# Designing a nanobody against L-rhamnose mutarotase

Target, L-rhamnose mutarotase: MTRVCFQLRIDPDRLDEYRHRHAAVWPEMLRELEASGRRNYSLFLRPDGLLIGYYETDSATASDAHLAQSRVAAIWEEYMADLFVGRSGRADQAAITLEEVFHLEDQLAELDQHHPHAGTTPPLDDSDPNEGER

Starting nanobody: QVQLQESGGGLVQAGGSLRLSCAVSGSIFELNQMDWYRQAPGKQRELVASLTRDGITNYADSVKGRFTITRDNAKNTVYLQMNSLKPEDTAVYYCHAIKLDLSESPGLNRYWGQGTQVTVSS

Modelled complex:
Amino acid sequence: MTRVCFQLRIDPDRLDEYRHRHAAVWPEMLRELEASGRRNYSLFLRPDGLLIGYYETDSATASDAHLAQSRVAAIWEEYMADLFVGRSGRADQAAITLEEVFHLEDQLAELDQHHPHAGTTPPLDDSDPNEGER
Amino acid sequence: QVQLQESGGGLVQAGGSLRLSCAVSGSIFELNQMDWYRQAPGKQRELVASLTRDGITNYADSVKGRFTITRDNAKNTVYLQMNSLKPEDTAVYYCHAIKLDLSESPGLNRYWGQGTQVTVSS
């Protein structure tokens, strides 16, 4: 399991159009994203046009290769191309990957491995504290 | 091959209603998405409403609750019902369609109508 986080830039004058195009993504594109092995895929948009994407996959290399060869993904990127600042080509190929510096459940799992006499601690629910959140 | 022809525009008083029609030549079932755009003088063309082949709709915030996009497959026609019209809705309205070609030479085909003027007087 690999967690991937990336960023790219949307034309800040076209954010409403970006939102509207993503409100009803083509079923063909949704199926291609699933087939590429991406799970928990979310896009987050700042008012100045910074876009942050997050997803999980068993292989980022295999996922990228699948989408790079996908006819549907190529058409989607052509459809979206007018919304990106100073970029050409496909947005999924132009994204800047960000380094993961913290994952709570990984560190909790390491902690549980170092306490062999403790009973199983119930997993924390999905209310994850956002340390350092802006 | 696909041609789009709008009708139903005109002059209407604020608070009034209009229904725009977009007649599609050929089969409307082959189109993956149908949209209405508008362009007011001195402004960029903006998306107003969209409808996918699967029936999913989306609207610009400025028209939500007042405008409704629908499709009549038997008549090969897409409609935009515009209620509670405001002077700010004054624009040329364009029908737009997208057809995906997933063949050996994949591509995106976009089709535009010629536009119909909607004028809302105060």
């Amino acid at each position: 399991m690999t967690r991937v986080c990336f960023q790219l830039r949307i034309d800040p004058d076209r954010l409403d159009e970006y939102r509207h195009r993503h409100a009803a993504v083509w079923p063909e594109m949704l199926r291609e994203l699933e087939a590429s092995g991406r799970r928990n895929y979310s896009l987050f948009l700042r008012p100045d046009g910074l876009l942050i994407g997050y997803y999980e996959t068993d292989s980022a290399t295999a996922s990228d290769a699948h989408l790079a060869q996908s006819r549907v993904a190529a058409i989607w990127e052509e459809y979206m191309a007018d919304l990106f600042v100073g970029r050409s080509g496909r947005a999924d190929q132009a994204a800047i990957t960000l380094e993961e510096v913290f994952h709570l459940e990984d560190q909790l799992a390491e902690l549980d491995q170092h306490h062999p006499h403790a009973g199983t601690t119930p997993p924390l629910d999905d209310s994850d504290p956002n340390e350092g959140e802006r | 091959q696909v041609q789009l022809q709008e009708s139903g525009g005109g002059l209407v008083q604020a608070g009034g209603s209009l229904r725009l029609s977009c007649a599609v030549s050929g089969s409307i079932f082959e189109l993956n998405q149908m949209d209405w755009y508008r362009q007011a003088p001195g402004k960029q063309r903006e998306l107003v409403a969209s409808l996918t082949r699967d029936g999913i709709t989306n609207y610009a915030d400025s028209v939500k609750g007042r405008f409704t996009i629908t499709r009549d497959n038997a008549k090969n026609t897409v409609y935009l019902q515009m209620n509670s019209l405001k002077p700010e809705d004054t624009a040329v309205y364009y029908c737009h369609a997208i057809k995906l070609d997933l063949s050996e030479s994949p591509g995106l085909n976009r089709y535009w109508g010629q536009g119909t003027q909607v004028t809302v007087s105060s």

The target site comprises helix residues E17, H20, R21, A23, P27, E28, R71, V72, I75, E78 and Y79, and loop residues D13, R14, A24 and W26. Numbering is sequential along each chain, without an antibody scheme. All structures and outcomes here come from computation, not experiment.

Each step makes substitutions in the nanobody and is compared with the baseline, the best design so far. The starting nanobody has no reliable modelled position on the target, so its contacts are unknown.

## Step 1

Problem. D54S in CDR2 and R110V in CDR3 remove two charges. What follows?

Solution. The pair is expected to hurt and is dropped. No dependable pose emerges to show why.

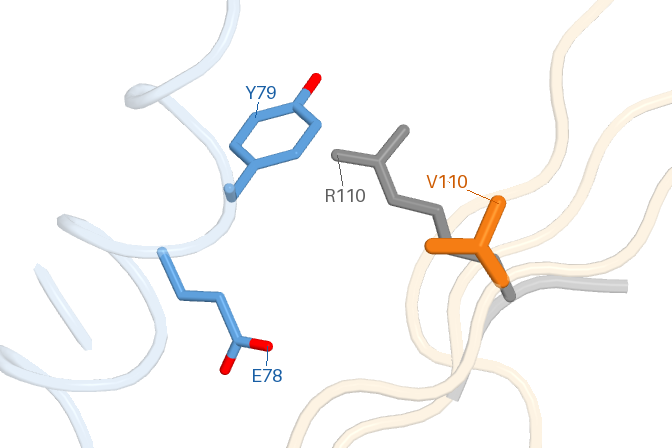
R110V near target E78 and Y79, with the old side chain gray, the new one orange and target residues blue. Only one of the repeated predictions is pictured each time, with dashes for its possible hydrogen bonds; a bond that most other predictions lack is treated as absent in the text.

## Step 2

Problem. I98T and L102Q make CDR3 more polar. How does the design respond?

Solution. Predicted affinity decreases, and placement remains uncertain. Losing hydrophobic surface may contribute. Neither is kept.

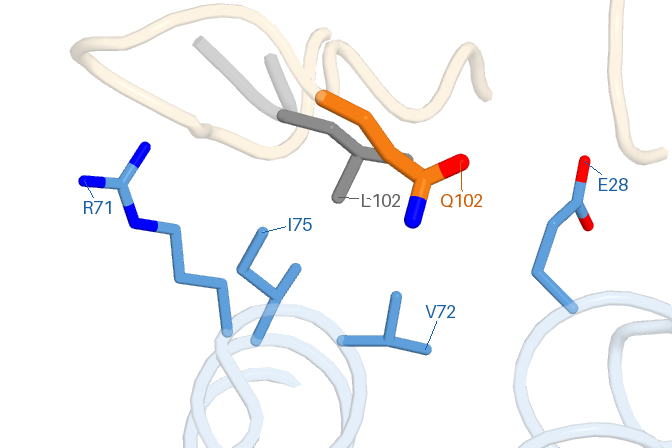
L102Q near target E28, R71, V72 and I75.

## Step 3

Problem. What comes of adding rings through Q33W in CDR1 and L108H in CDR3?

Solution. The pair is predicted to be damaging and is discarded. The binding mode stays unresolved, leaving the cause open.

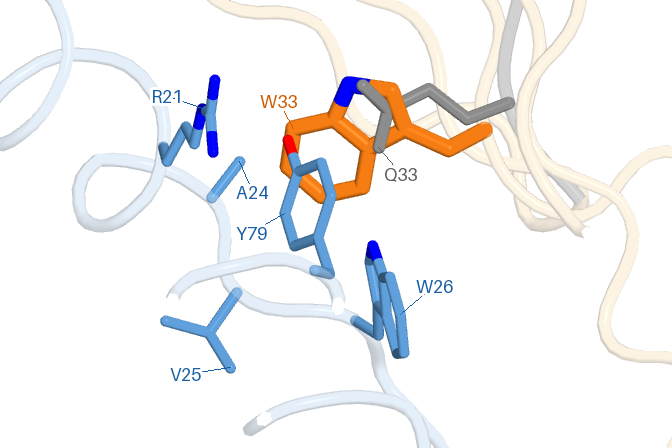
Q33W near target R21, A24, V25, W26 and Y79.

## Step 4

Problem. L102Y and G107R give CDR3 an aromatic ring and a positive charge. What is their effect?

Solution. The modelled interaction gets weaker, again without trustworthy contacts to interpret. The baseline stands.

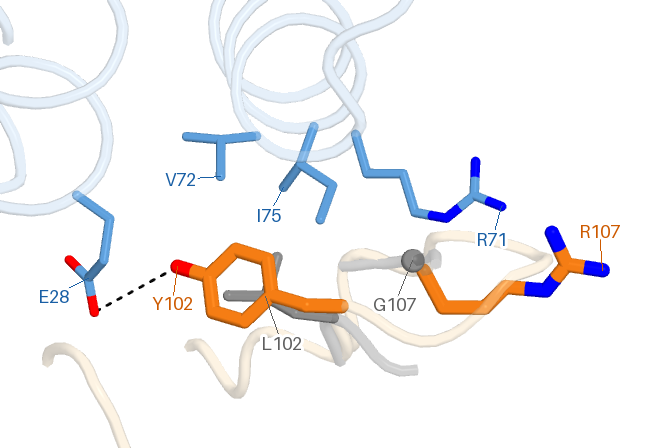
L102Y and G107R near target E28, R71, V72 and I75.

## Step 5

Problem. I56Y replaces a branched CDR2 side chain with an aromatic one. Does it help or hurt?

Solution. It is expected to hurt, for reasons the unsettled pose cannot reveal. Isoleucine stays.

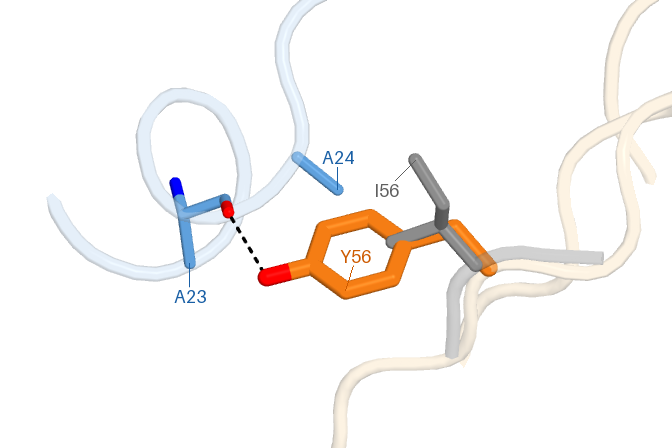
I56Y near target A23 and A24.

## Step 6

Problem. L102F puts a nonpolar ring in CDR3. How does it fare?

Solution. The modelled interface improves, and a credible pose appears. F102 rests against target E28, V72 and I75, while its backbone hydrogen-bonds to R71. The broad ring probably covers this partly hydrophobic patch better than leucine. L102F enters the baseline.

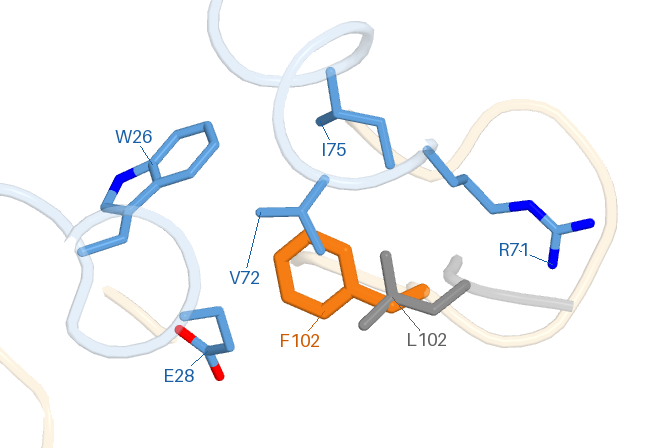
L102F near target W26, E28, R71, V72 and I75.

## Step 7

Problem. In CDR3, I98 lies against target Y79, and P106 has no lasting contact. What do I98L and P106A do?

Solution. Predicted affinity increases, and both are kept. L98 still meets Y79, and A106 remains unengaged. The contacts do not explain the gain, though side-chain fit or loop flexibility might.

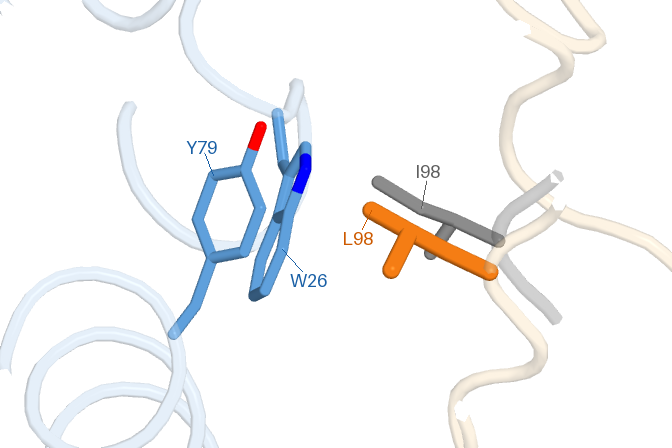
I98L near target W26 and Y79.

## Step 8

Problem. In CDR3, S103 grazes target R71, and L108 sits against E78 and Y79. What happens with S103D and L108H?

Solution. The modelled interface deteriorates sharply, and the pose becomes unreliable. Aspartate might seem suited to R71, but any benefit could be outweighed by losing leucine's packing. Both are rejected.

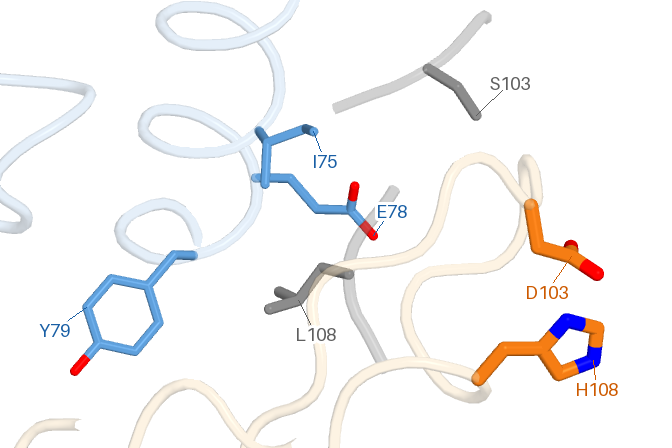
L108H and S103D, overlaid on the baseline's pose, near target I75, E78 and Y79.

## Step 9

Problem. G107 in CDR3 brushes target I75. R110 lies against Y79 and hydrogen-bonds to its backbone, but is close to the target's similarly charged R21. How do G107A and R110K compare?

Solution. They are predicted to be tolerated, with essentially no change, so the baseline stays. A107 meets I75 more fully, nanobody L108 reaches target W26, and F102 shows a backbone bond to R71. K110 only skims Y79. Gains and losses may cancel.

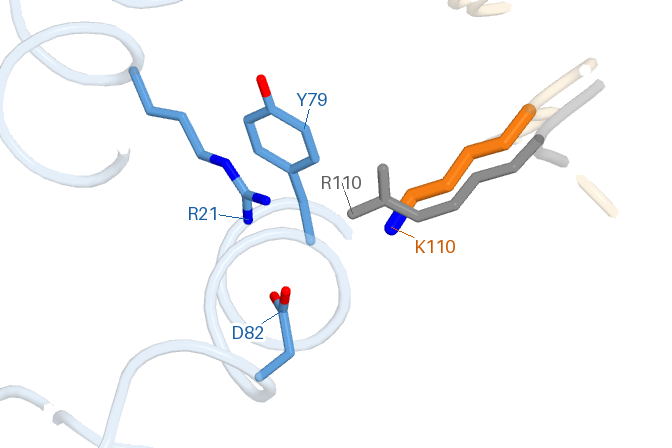
R110K near target R21, Y79 and D82.

## Step 10

Problem. F102 covers target E28, V72 and I75, and G107 lightly touches I75. What results from F102Y and G107V?

Solution. Predicted affinity decreases steeply, and the nanobody can no longer be placed reliably. The hydroxyl may be hard to bury, or valine may strain the loop. Neither is retained.

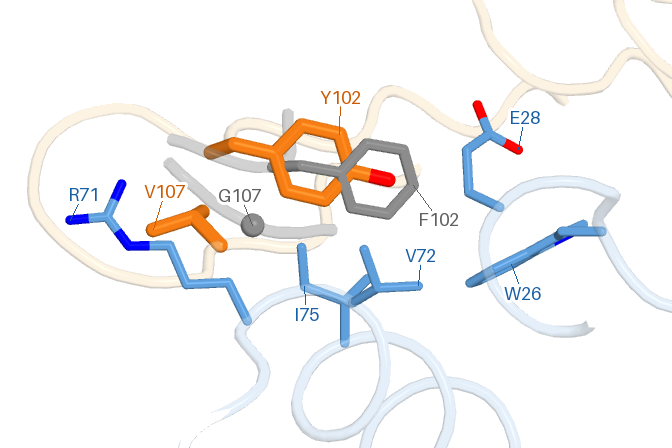
F102Y and G107V near target W26, E28, R71, V72 and I75.

## Step 11

Problem. In CDR2, R53 just reaches target E28, and N58 lies against H20 and A23. What do R53S and N58V bring?

Solution. The modelled interaction gets stronger, and both join the baseline. S53 has no persistent contact, while V58 keeps asparagine's partners. A nonpolar side chain may be cheaper to bury there, although the two substitutions cannot be separated.

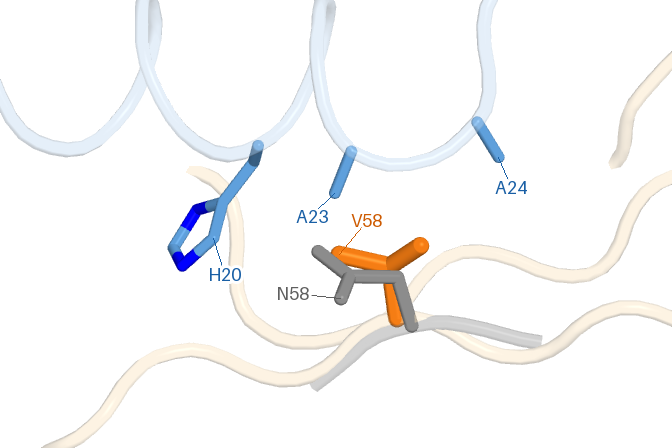
N58V near target H20, A23 and A24.

## Step 12

Problem. L108 contacts target E78 and Y79. How does its isomer do in L108I?

Solution. L108I is expected to hurt and is dropped. Isoleucine keeps both partners, and nanobody Q33 even gains a hydrogen bond to target W26. The contacts leave the loss unexplained, but branching nearer the backbone may fit less well.

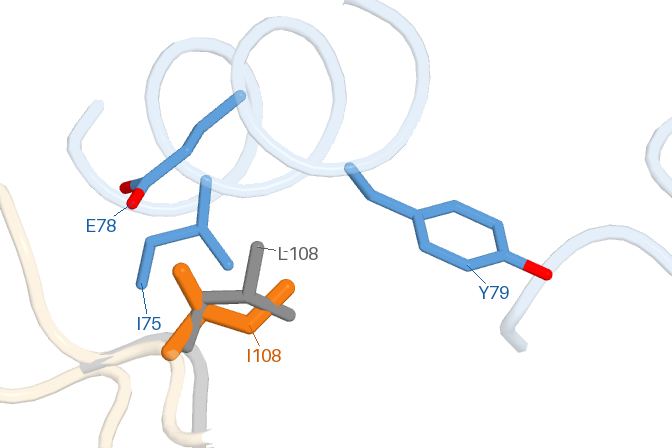
L108I near target I75, E78 and Y79.

## Step 13

Problem. The backbone of S103 now hydrogen-bonds to target R71, and L108 meets E78 and Y79. What is expected of S103W and L108K?

Solution. They are predicted to be severely damaging, leaving no convincing pose. Tryptophan may crowd the loop, and lysine may replace leucine's packing poorly despite the nearby glutamate. The baseline holds.

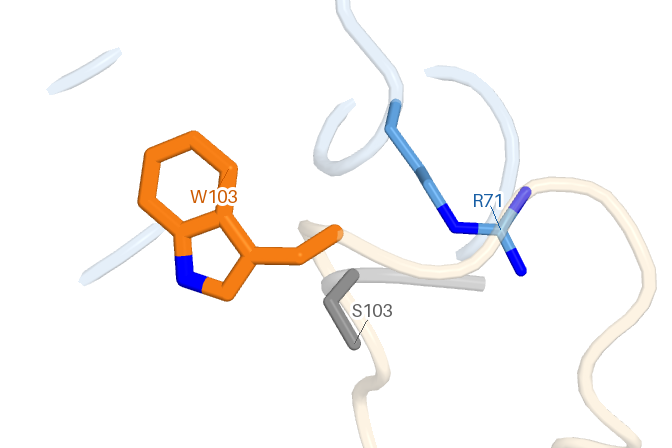
S103W near target R71.

## Step 14

Problem. S105 in CDR3 makes glancing contact with target R71, and L108 rests against E78 and Y79. How do S105N and L108S fare?

Solution. The modelled interaction gets much weaker, and the pose is lost. Serine is plausibly too small and polar to replace leucine, though N105 may share responsibility. Both are discarded.

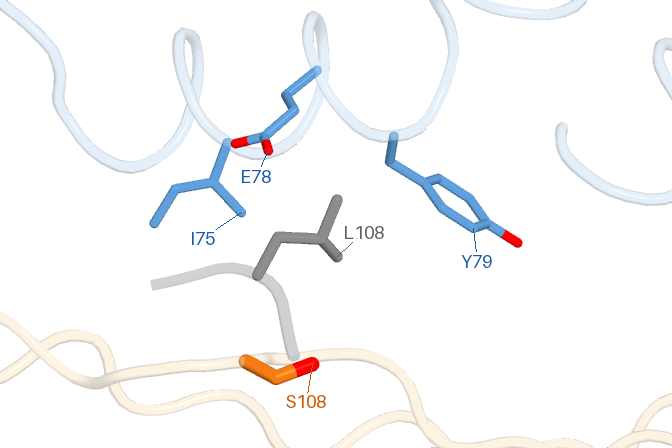
L108S, overlaid on the baseline's pose, near target I75, E78 and Y79.

## Step 15

Problem. S50 in CDR2 has no regular contact. R110 lies against target Y79, bonds to its backbone and sits near R21. What do S50T and R110H change?

Solution. The pair is predicted to be advantageous and is adopted. T50 both touches and hydrogen-bonds to target H20, while H110 merely brushes Y79. Nanobody L108 gains target I75, and framework Y37 loses its packing against target E17. The new H20 contact, reduced repulsion from R21, or both could be responsible.

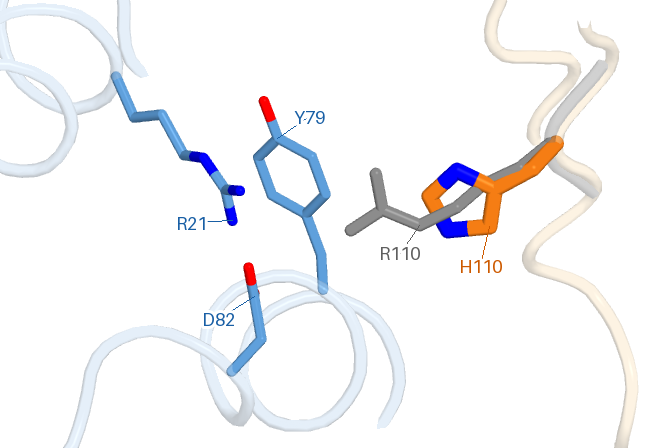
R110H near target R21, Y79 and D82.

## Step 16

Problem. S103 bonds to target R71 through its backbone, and G107 grazes I75. What follows from S103G and G107R?

Solution. The modelled interface deteriorates, so neither is kept. Both positions retain their contacts, and nanobody N32, D54 and I56 newly reach target E28, P27 and A24, respectively. However, F102 loses target W26 and E28, and L108 loses E78. That CDR3 packing seems to matter more than the additions.

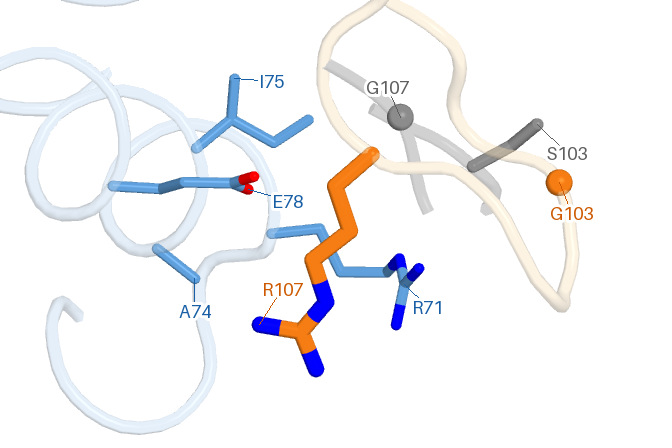
S103G and G107R, with the baseline overlaid on the new pose, near target R71, A74, I75 and E78.

## Step 17

Problem. L108 now lies against target I75, E78 and Y79. What does L108H do alone?

Solution. Predicted affinity decreases greatly, and leucine stays. Histidine contacts I75 and E78 and hydrogen-bonds to E78, but loses Y79. A polar bond apparently cannot replace leucine's fit against that ring.

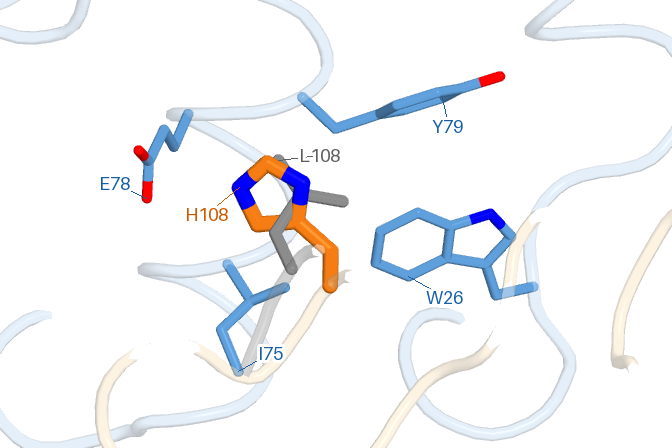
L108H near target W26, I75, E78 and Y79.

## What the target wants

The best design is the baseline from step 15, carrying S50T, R53S, N58V, I98L, L102F, P106A and R110H. Its modelled interface is confident and far better than the start's.

Final nanobody: QVQLQESGGGLVQAGGSLRLSCAVSGSIFELNQMDWYRQAPGKQRELVATLTSDGITVYADSVKGRFTITRDNAKNTVYLQMNSLKPEDTAVYYCHALKLDFSESAGLNHYWGQGTQVTVSS

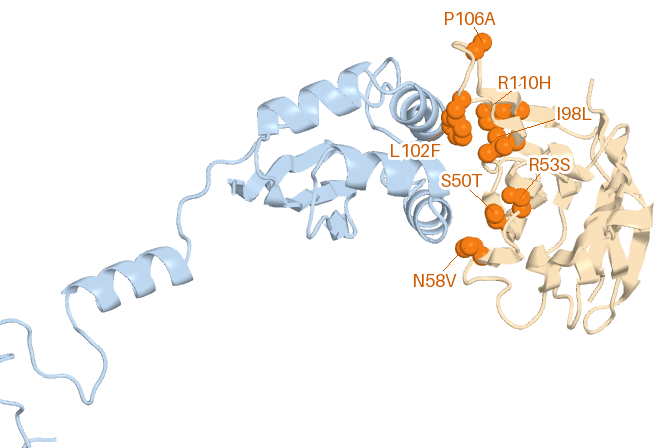
The final complex, with the target pale blue, the nanobody pale orange and side chains that differ from the start as orange spheres.

The predictions favor a hydrophobic CDR3. Phenylalanine at 102 covers target W26, E28, V72 and I75, and leucine at 108 meets I75, E78 and Y79. These two choices have the support of single substitutions. Nanobody L98 and L100 add contact with target W26, and L98 also with Y79.

A second patch, around target H20, appears to suit compact side chains: nanobody T50 supplies a hydrogen bond, with nonpolar contact from V58 and framework L47. Further hydrogen bonds join nanobody Q33 to target Y79, Y37 to E17, and the S103 backbone to R71.

The predictions argue against replacing L108, even with isoleucine, and against trading CDR3 packing for contacts elsewhere. Polar groups at 102, side chains larger than alanine at 107, replacements for S103 and a positive charge near target R21 also look unfavorable, although that evidence comes only from paired substitutions.